Biochemist: The target is a bacterial gamma-glutamylcyclotransferase family protein, with this sequence: MFVYGTLRAGGANHYLLAGQTLVGSARTEPAFEFASLGAYPAMALGGRTSVIGEVYAVDAAGLAKLDWLEGHPEYYRRTPIRLDSGDDVLAYLLSPELIEGHSRIPNGDWMDVQQCEEE

The starting nanobody, numbered sequentially along its chain, is: EVQLVESGGGLVRAGGSLRLSCAASLRSLFSGRSIVGWFRQDPGKEREFVAAIGRLDGSTSYPDSVKGRFTISKDNARNAVYLQMNNLKPEDTAVYYCAVGYLGSYRASSFRYWGQGTQVTVSS

The two are predicted to dock like this:
Amino acid sequence: MFVYGTLRAGGANHYLLAGQTLVGSARTEPAFEFASLGAYPAMALGGRTSVIGEVYAVDAAGLAKLDWLEGHPEYYRRTPIRLDSGDDVLAYLLSPELIEGHSRIPNGDWMDVQQCEEE
Amino acid sequence: EVQLVESGGGLVRAGGSLRLSCAASLRSLFSGRSIVGWFRQDPGKEREFVAAIGRLDGSTSYPDSVKGRFTISKDNARNAVYLQMNNLKPEDTAVYYCAVGYLGSYRASSFRYWGQGTQVTVSS
């Protein structure tokens, strides 16, 4: 599971990954829209942003907790994506319609936006 | 299909109480990202925000017009959200709607899923 927002280390929801194995830091291929929804970000298909995040090996119980957090499939959808390494992983994506009108994060790093909001 | 169903509306005298319930057809609709809200509307007017609860942190919000009289709550075991309305006034008469949104705005335009509404009538 590739996580890019509040599930990242230091994020408000990171505790939901307790007991799951961190694989490492990662960056997506430059194929996404990345937007701030205020309290959390969204990745969507169809853009040129390379998104920064972390990959976790998640078991079935962990996956159920993440699906509950993200509202899969009614809100975010668990979707296969490609990292810049060429590896395929799952991530929670929002449909492009739901990020229309929201500020983009062109450098791909949610933690930069979160740091500014905490001022 | 996503459905929200309100219940518990009716006729009550001023000063009385009612408890509205909102049930979701899908358990995932009341997810960690969701905000469940109550709105009310008179015919021909815009929907007015009444109460909201965040599903993850349980935080609540109310406008001044109902603060101290109305209480929103959740029941995770029943997958339901309630609005307790006390000390009802004739101006509280409206159709009450349950809604689900995902953003921190309490404007009706920020809510994605809506119920059909339940009528609340407060007689003097």

Structural biologist: All the structures here are computer models, and the effects on binding are predicted from them rather than measured.

Biochemist: What does S28L do in the binder's CDR1?

Structural biologist: It is predicted to bind far worse. The binder's S28 hydrogen-bonds to target E74, and with leucine there the complex can't be modelled reliably. Leucine is bulkier and has no hydroxyl to offer a carboxylate, so either property could be responsible. The starting design remains the parent sequence, the best so far and the one each variant is compared with.

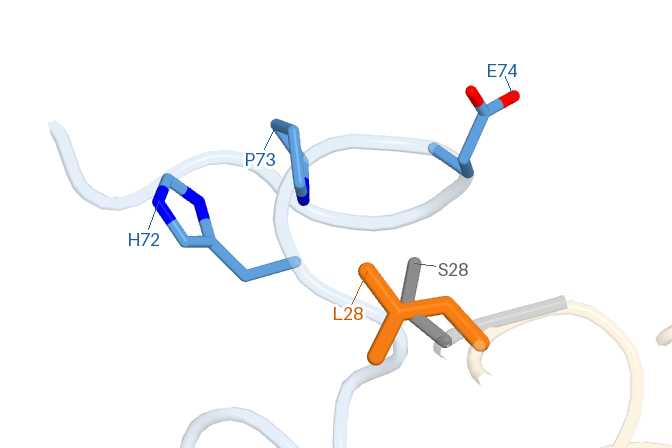
S28L near target H72, P73 and E74, with the old side chain gray, the new one orange and target residues blue. Only one of the repeated predictions is pictured each time, with dashes for its possible hydrogen bonds; some don't hold up in repeat predictions, and the text doesn't count them.

Biochemist: And Y102A/R112M, both in CDR3?

Structural biologist: That variant ranks much lower and is dropped. The binder's Y102 lies against target Y75 and hydrogen-bonds through its backbone to target Y40, while R112 only grazes target E74, Y75 and L98. No dependable binding mode emerges for the variant. Losing the aromatic ring seems the likelier cause, but the substitutions come together.

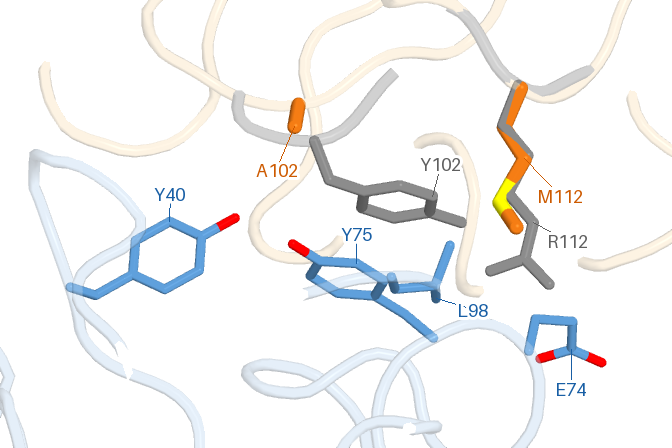
Y102A/R112M overlaid on the parent's pose, with target Y40, E74, Y75 and L98.

Biochemist: What about L56N/Y102P?

Structural biologist: It is predicted to impair binding severely, so the parent sequence stays. In CDR2, the binder's L56 rests on target W68, and asparagine is a polar replacement for that hydrophobic contact. Proline at 102 removes the ring and constrains a backbone that bonds to target Y40. The variant has no convincing pose, and either change might account for that.

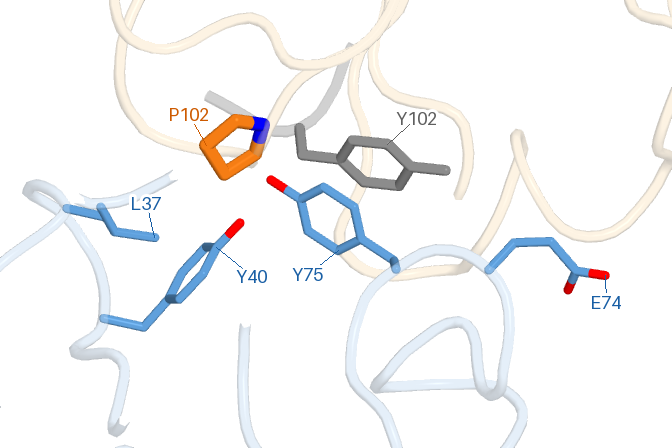
Y102P with target L37, Y40, E74 and Y75.

Biochemist: How does R33W/Y102W fare?

Structural biologist: It is predicted to be very damaging and isn't kept. The binder's R33, in CDR1, forms a salt bridge with target E70, hydrogen-bonds to T6 and the backbone of L69, and packs against Y40, L69, E70 and Y75. Tryptophan can't supply that positive charge, and at 102 it enlarges the ring. No reliable pose is found, though we can't apportion the blame.

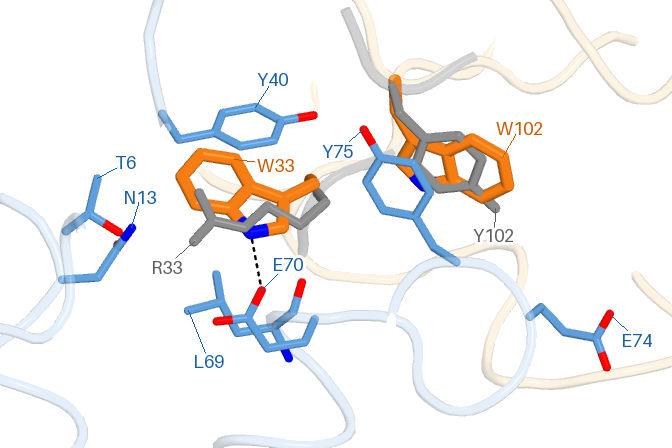
R33W/Y102W among target T6, Y40, L69, E70 and Y75.

Biochemist: What happens with S31F, in CDR1?

Structural biologist: It is predicted to bind worse and is set aside. The binder's S31 only brushes target W68, L69 and G71, and with phenylalanine the binding mode becomes uncertain. Light contact needn't mean spare room: a large ring may disturb how the loop sits.

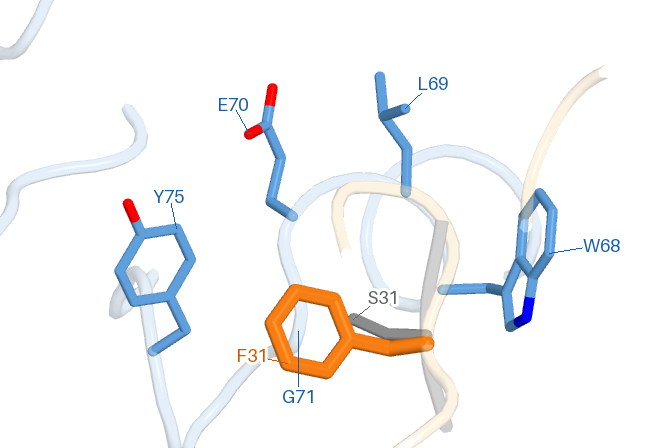
S31F beside target W68, L69 and G71.

Biochemist: And S31G?

Structural biologist: This substitution is predicted to be beneficial, and the variant becomes the parent sequence. G31 still makes only faint contact with target W68 and L69, but the binder's S28 now packs against target G71. Glycine has no side chain and allows unusual backbone angles, so it may let CDR1 settle more snugly.

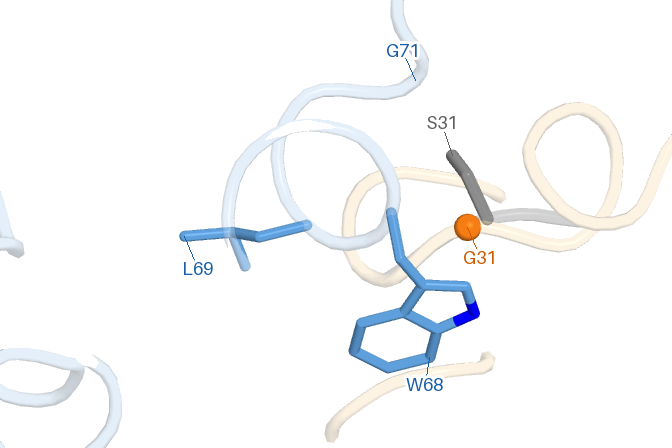
S31G with target W68, L69 and G71.

Biochemist: What does Y102G do in CDR3?

Structural biologist: It ranks far lower, so the tyrosine stays. The binder's Y102 packs on target Y75 and bonds to target Y40, whereas the glycine variant can't be placed with confidence. Glycine could in principle keep the backbone hydrogen bond, so I infer that the side chain matters, through packing or by steadying the loop.

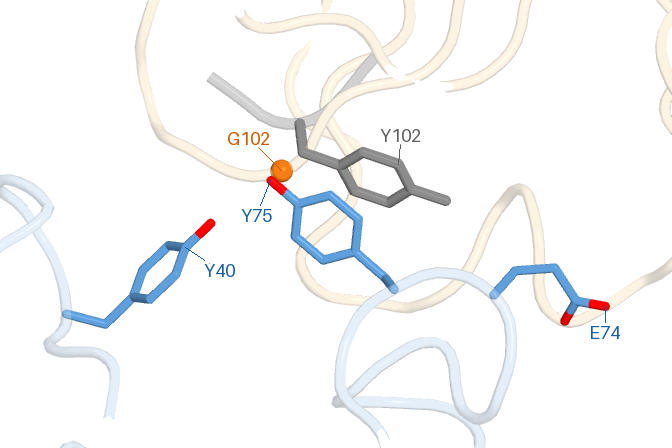
Y102G near target Y40, E74 and Y75.

Biochemist: How about R112Q?

Structural biologist: It is predicted to be neutral, and the parent sequence keeps its arginine. The binder's R112 skims target E74, Y75 and L98, and glutamine still skims E74 and L98. The positive charge seems dispensable despite the nearby glutamate. That also points toward Y102A as the problem in Y102A/R112M, although methionine isn't examined alone.

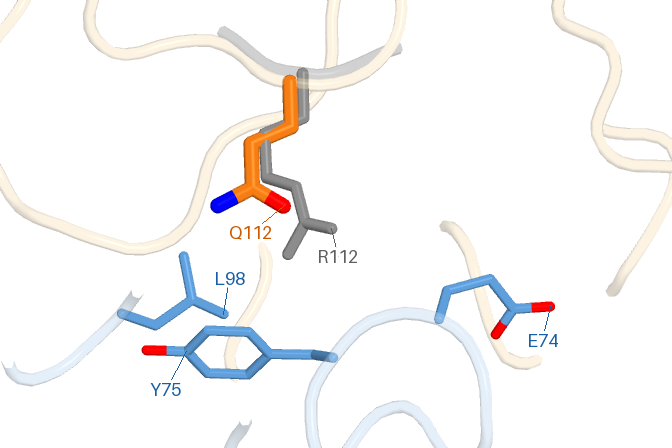
R112Q with target E74, Y75 and L98.

Biochemist: What comes of G31R/G32S?

Structural biologist: The pair is predicted to be strongly deleterious and is discarded. The binder's G31 lightly touches target W68 and L69, and G32 makes a backbone-to-backbone hydrogen bond with W68. With both glycines replaced, there is no trustworthy pose. Side chains may crowd a stretch where the backbones come close, but neither substitution is isolated.

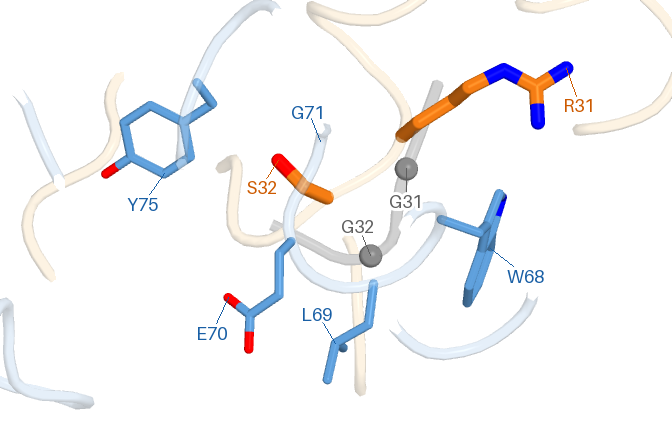
G31R/G32S alongside target W68, L69, E70 and G71.

Biochemist: And S28K?

Structural biologist: It is predicted to bind much worse, so the serine stays. In the parent sequence, S28 packs on target G71 and hydrogen-bonds to E74 and the backbone of H72. Lysine gives these up to pack against target D67 and form a salt bridge with it, while the binder's R33 picks up contact with target Y76. The new charge pair apparently can't replace the short-range bonds of a hydroxyl.

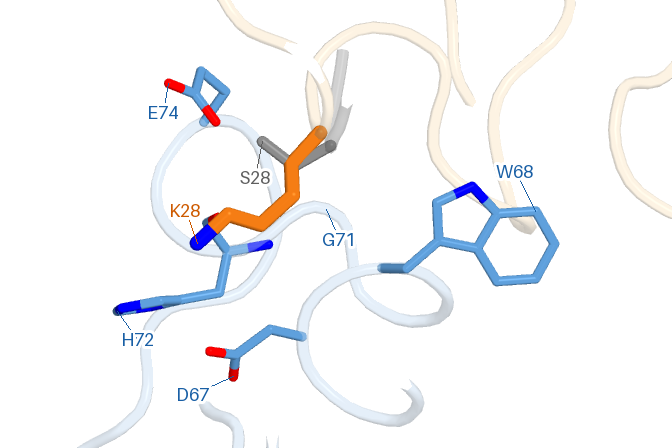
S28K with target D67, G71, H72 and E74.

Biochemist: What is the effect of G31P?

Structural biologist: It ranks far below the parent sequence and isn't adopted. Proline packs against target G71, where glycine only grazes W68 and L69. But the binder's S28 loses its bond to the backbone of target H72, R33 its packing on target Y75, and Y113 its packing on target E74. A rigid residue here seems to shift the fit well beyond its own position.

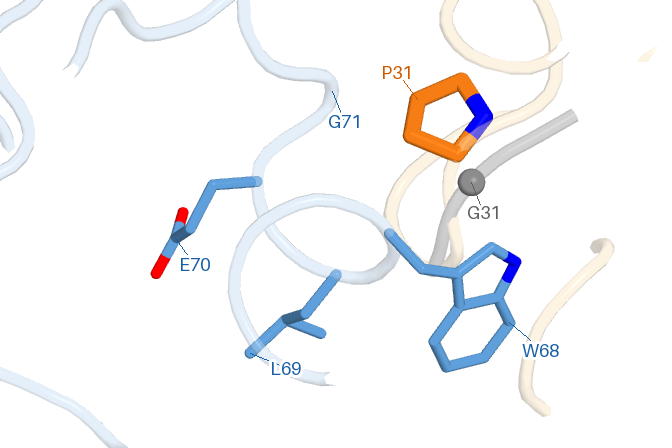
G31P beside target W68, L69 and G71.

Biochemist: What about L56F, in CDR2?

Structural biologist: It is predicted to impair binding, so leucine is retained. The binder's L56 packs against target W68, but phenylalanine makes no consistent contact with the target. Both are hydrophobic, which suggests that shape matters too, and that a flat, rigid ring fits here less readily.

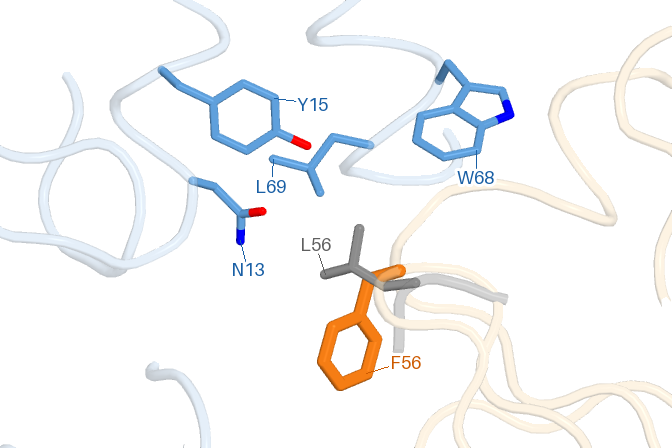
L56F near target Y15, W68 and L69.

Biochemist: How does S28T do?

Structural biologist: It is predicted to improve binding and is carried forward as the parent sequence. Threonine keeps serine's hydrogen bonds to target E74 and the H72 backbone, and its packing on G71, while also packing against H72. The extra methyl group plausibly adds contact without costing the hydroxyl its partners.

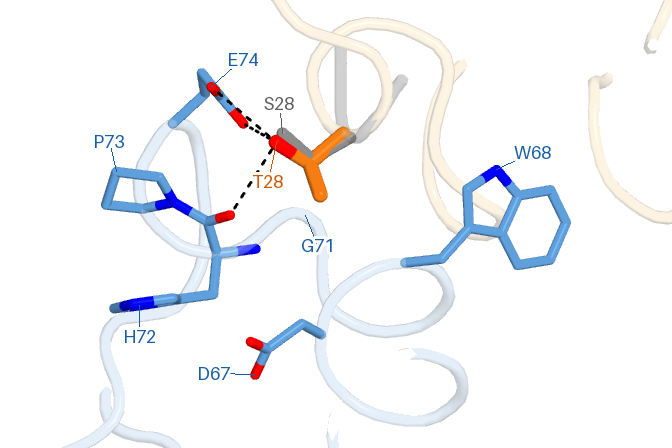
S28T with target G71, H72 and E74.

Biochemist: And T28V/L56Y?

Structural biologist: That variant is predicted to bind far worse and is dropped. Valine resembles threonine in shape but lacks the hydroxyl for bonding to target H72 and E74. Tyrosine puts a ring where the binder's L56 now packs on target W68 and L69. The pose becomes unreliable, and given the results for S28L and L56F, both substitutions could contribute.

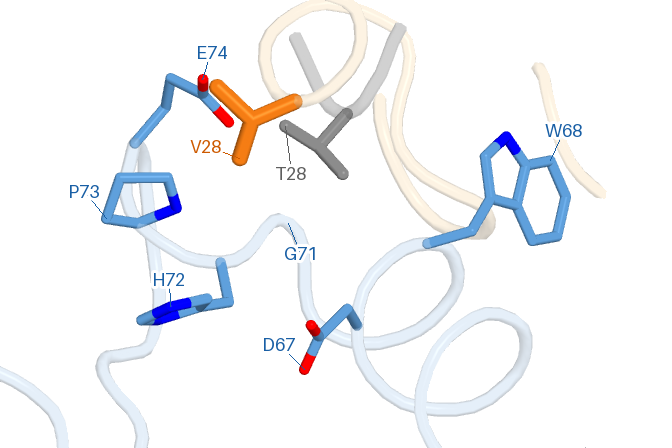
T28V overlaid on the parent's pose, with target G71, H72 and E74.

Biochemist: What does G31L do?

Structural biologist: It is predicted to be highly damaging, and glycine stays. The binder's G31 makes only slight contact with target W68 and L69, yet leucine leaves no credible binding mode. Together with serine, phenylalanine and proline, this suggests that the position favors minimal bulk and a free backbone, even beside hydrophobic target residues.

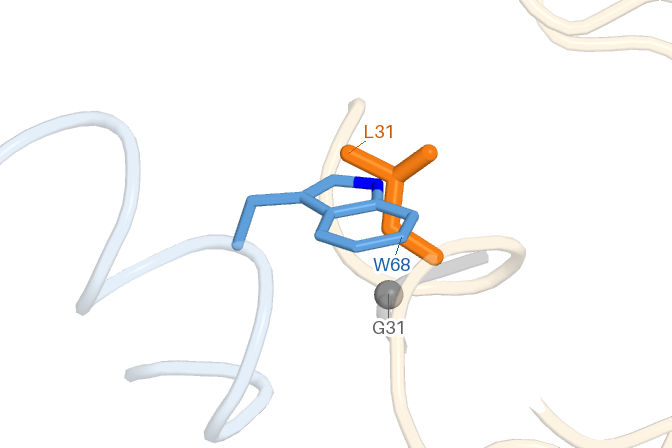
G31L overlaid on the parent's pose, with target W68.

Biochemist: What about G54K/R55I, in CDR2?

Structural biologist: It ranks higher and takes over as the parent sequence. Neither G54 nor R55 of the binder makes lasting contact with the target. Nor does the new K54, but I55 packs against target W68. A hydrophobic side chain on the indole ring is a plausible source of the gain, although an indirect effect of the lysine can't be excluded.

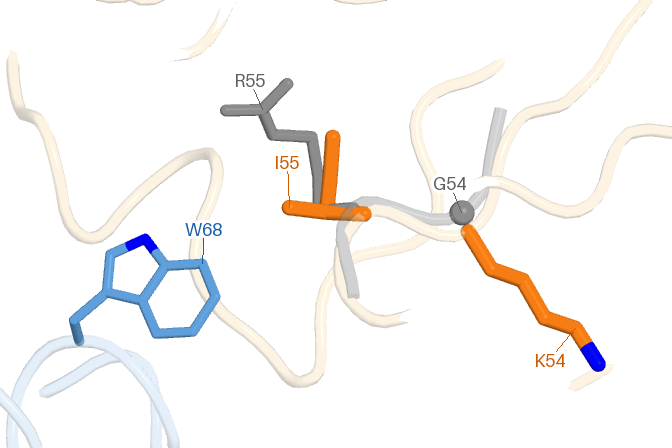
G54K/R55I with target W68.

Biochemist: How does T28K fare?

Structural biologist: It is predicted to be deleterious, so threonine remains. Lysine keeps the packing on target G71 and H72 and the bond to the H72 backbone, and also reaches D67 and W68. However, the hydrogen bond to target E74 goes, as does the packing of the binder's R27 on target W68 and Y113 on target E74. As with S28K, a long side chain seems a poor exchange for a compact hydroxyl.

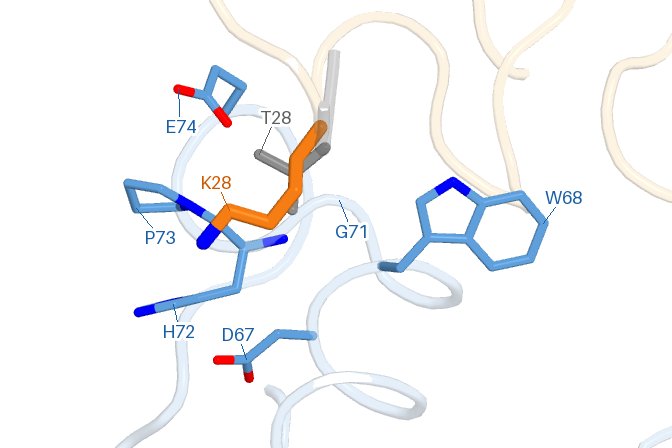
T28K among target D67, W68, G71, H72 and E74.

Biochemist: And L29I/L56M?

Structural biologist: It is predicted to be tolerated, ranking about the same, and the parent sequence is unchanged. In CDR1, I29 packs against target E74 as leucine does. M56 keeps the contact with target W68 but not L69. The binder's V2 gains packing on target E74 while L26 loses it. These conservative changes appear to rearrange contacts with little net effect.

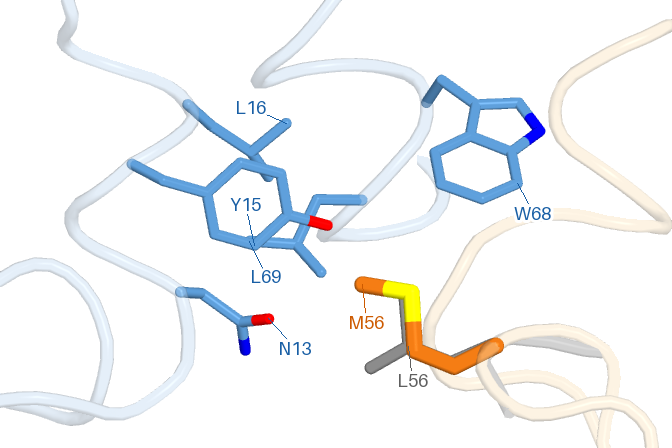
L56M near target Y15, W68 and L69.

Biochemist: Which design is best overall?

Structural biologist: The one carrying S28T/S31G/G54K/R55I. It is predicted to bind far better than the starting design, and its interface is modelled with confidence. Its sequence is: EVQLVESGGGLVRAGGSLRLSCAASLRTLFGGRSIVGWFRQDPGKEREFVAAIKILDGSTSYPDSVKGRFTISKDNARNAVYLQMNNLKPEDTAVYYCAVGYLGSYRASSFRYWGQGTQVTVSS

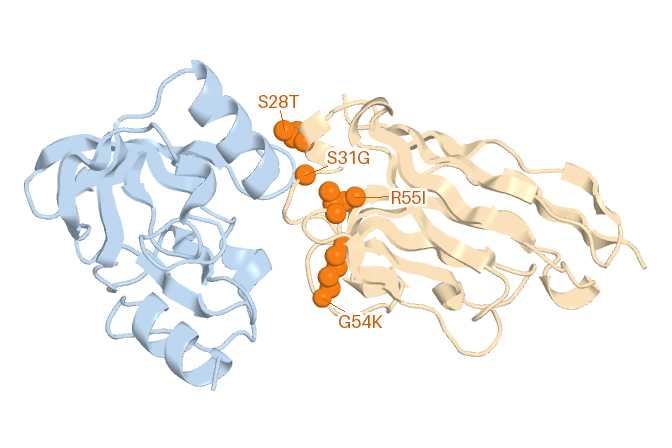
The whole final complex, with the target pale blue, the binder pale orange and the side chains that differ from the start as orange spheres.

Biochemist: So what does this target want from a binder?

Structural biologist: The predictions favor a CDR1 that fits closely along the target from W68 to Y75. Binder position 28 does best with a small hydroxyl side chain, threonine ahead of serine, bonding to target E74 and the H72 backbone. Glycine is preferred at 31, next to the backbone hydrogen bonds that binder F30 and G32 make with target W68, and G32 also with L69. The binder's R33 supplies a positive charge for target E70 and a hydrogen bond to T6, though its importance is inferred mainly from its contacts.

In CDR2, the predictions favor aliphatic side chains against target W68, with isoleucine at binder position 55 and leucine, or perhaps methionine, at 56. In CDR3, they favor keeping Y102 against target Y75 and Y40. The binder's L103 and Y113 meet target L37 and E74 respectively but are never varied, and position 112 accepts glutamine. The changes to avoid, by these predictions, are leucine or lysine at binder position 28, bulk or proline at 31, an aromatic ring at 56, and loss of the tyrosine at 102.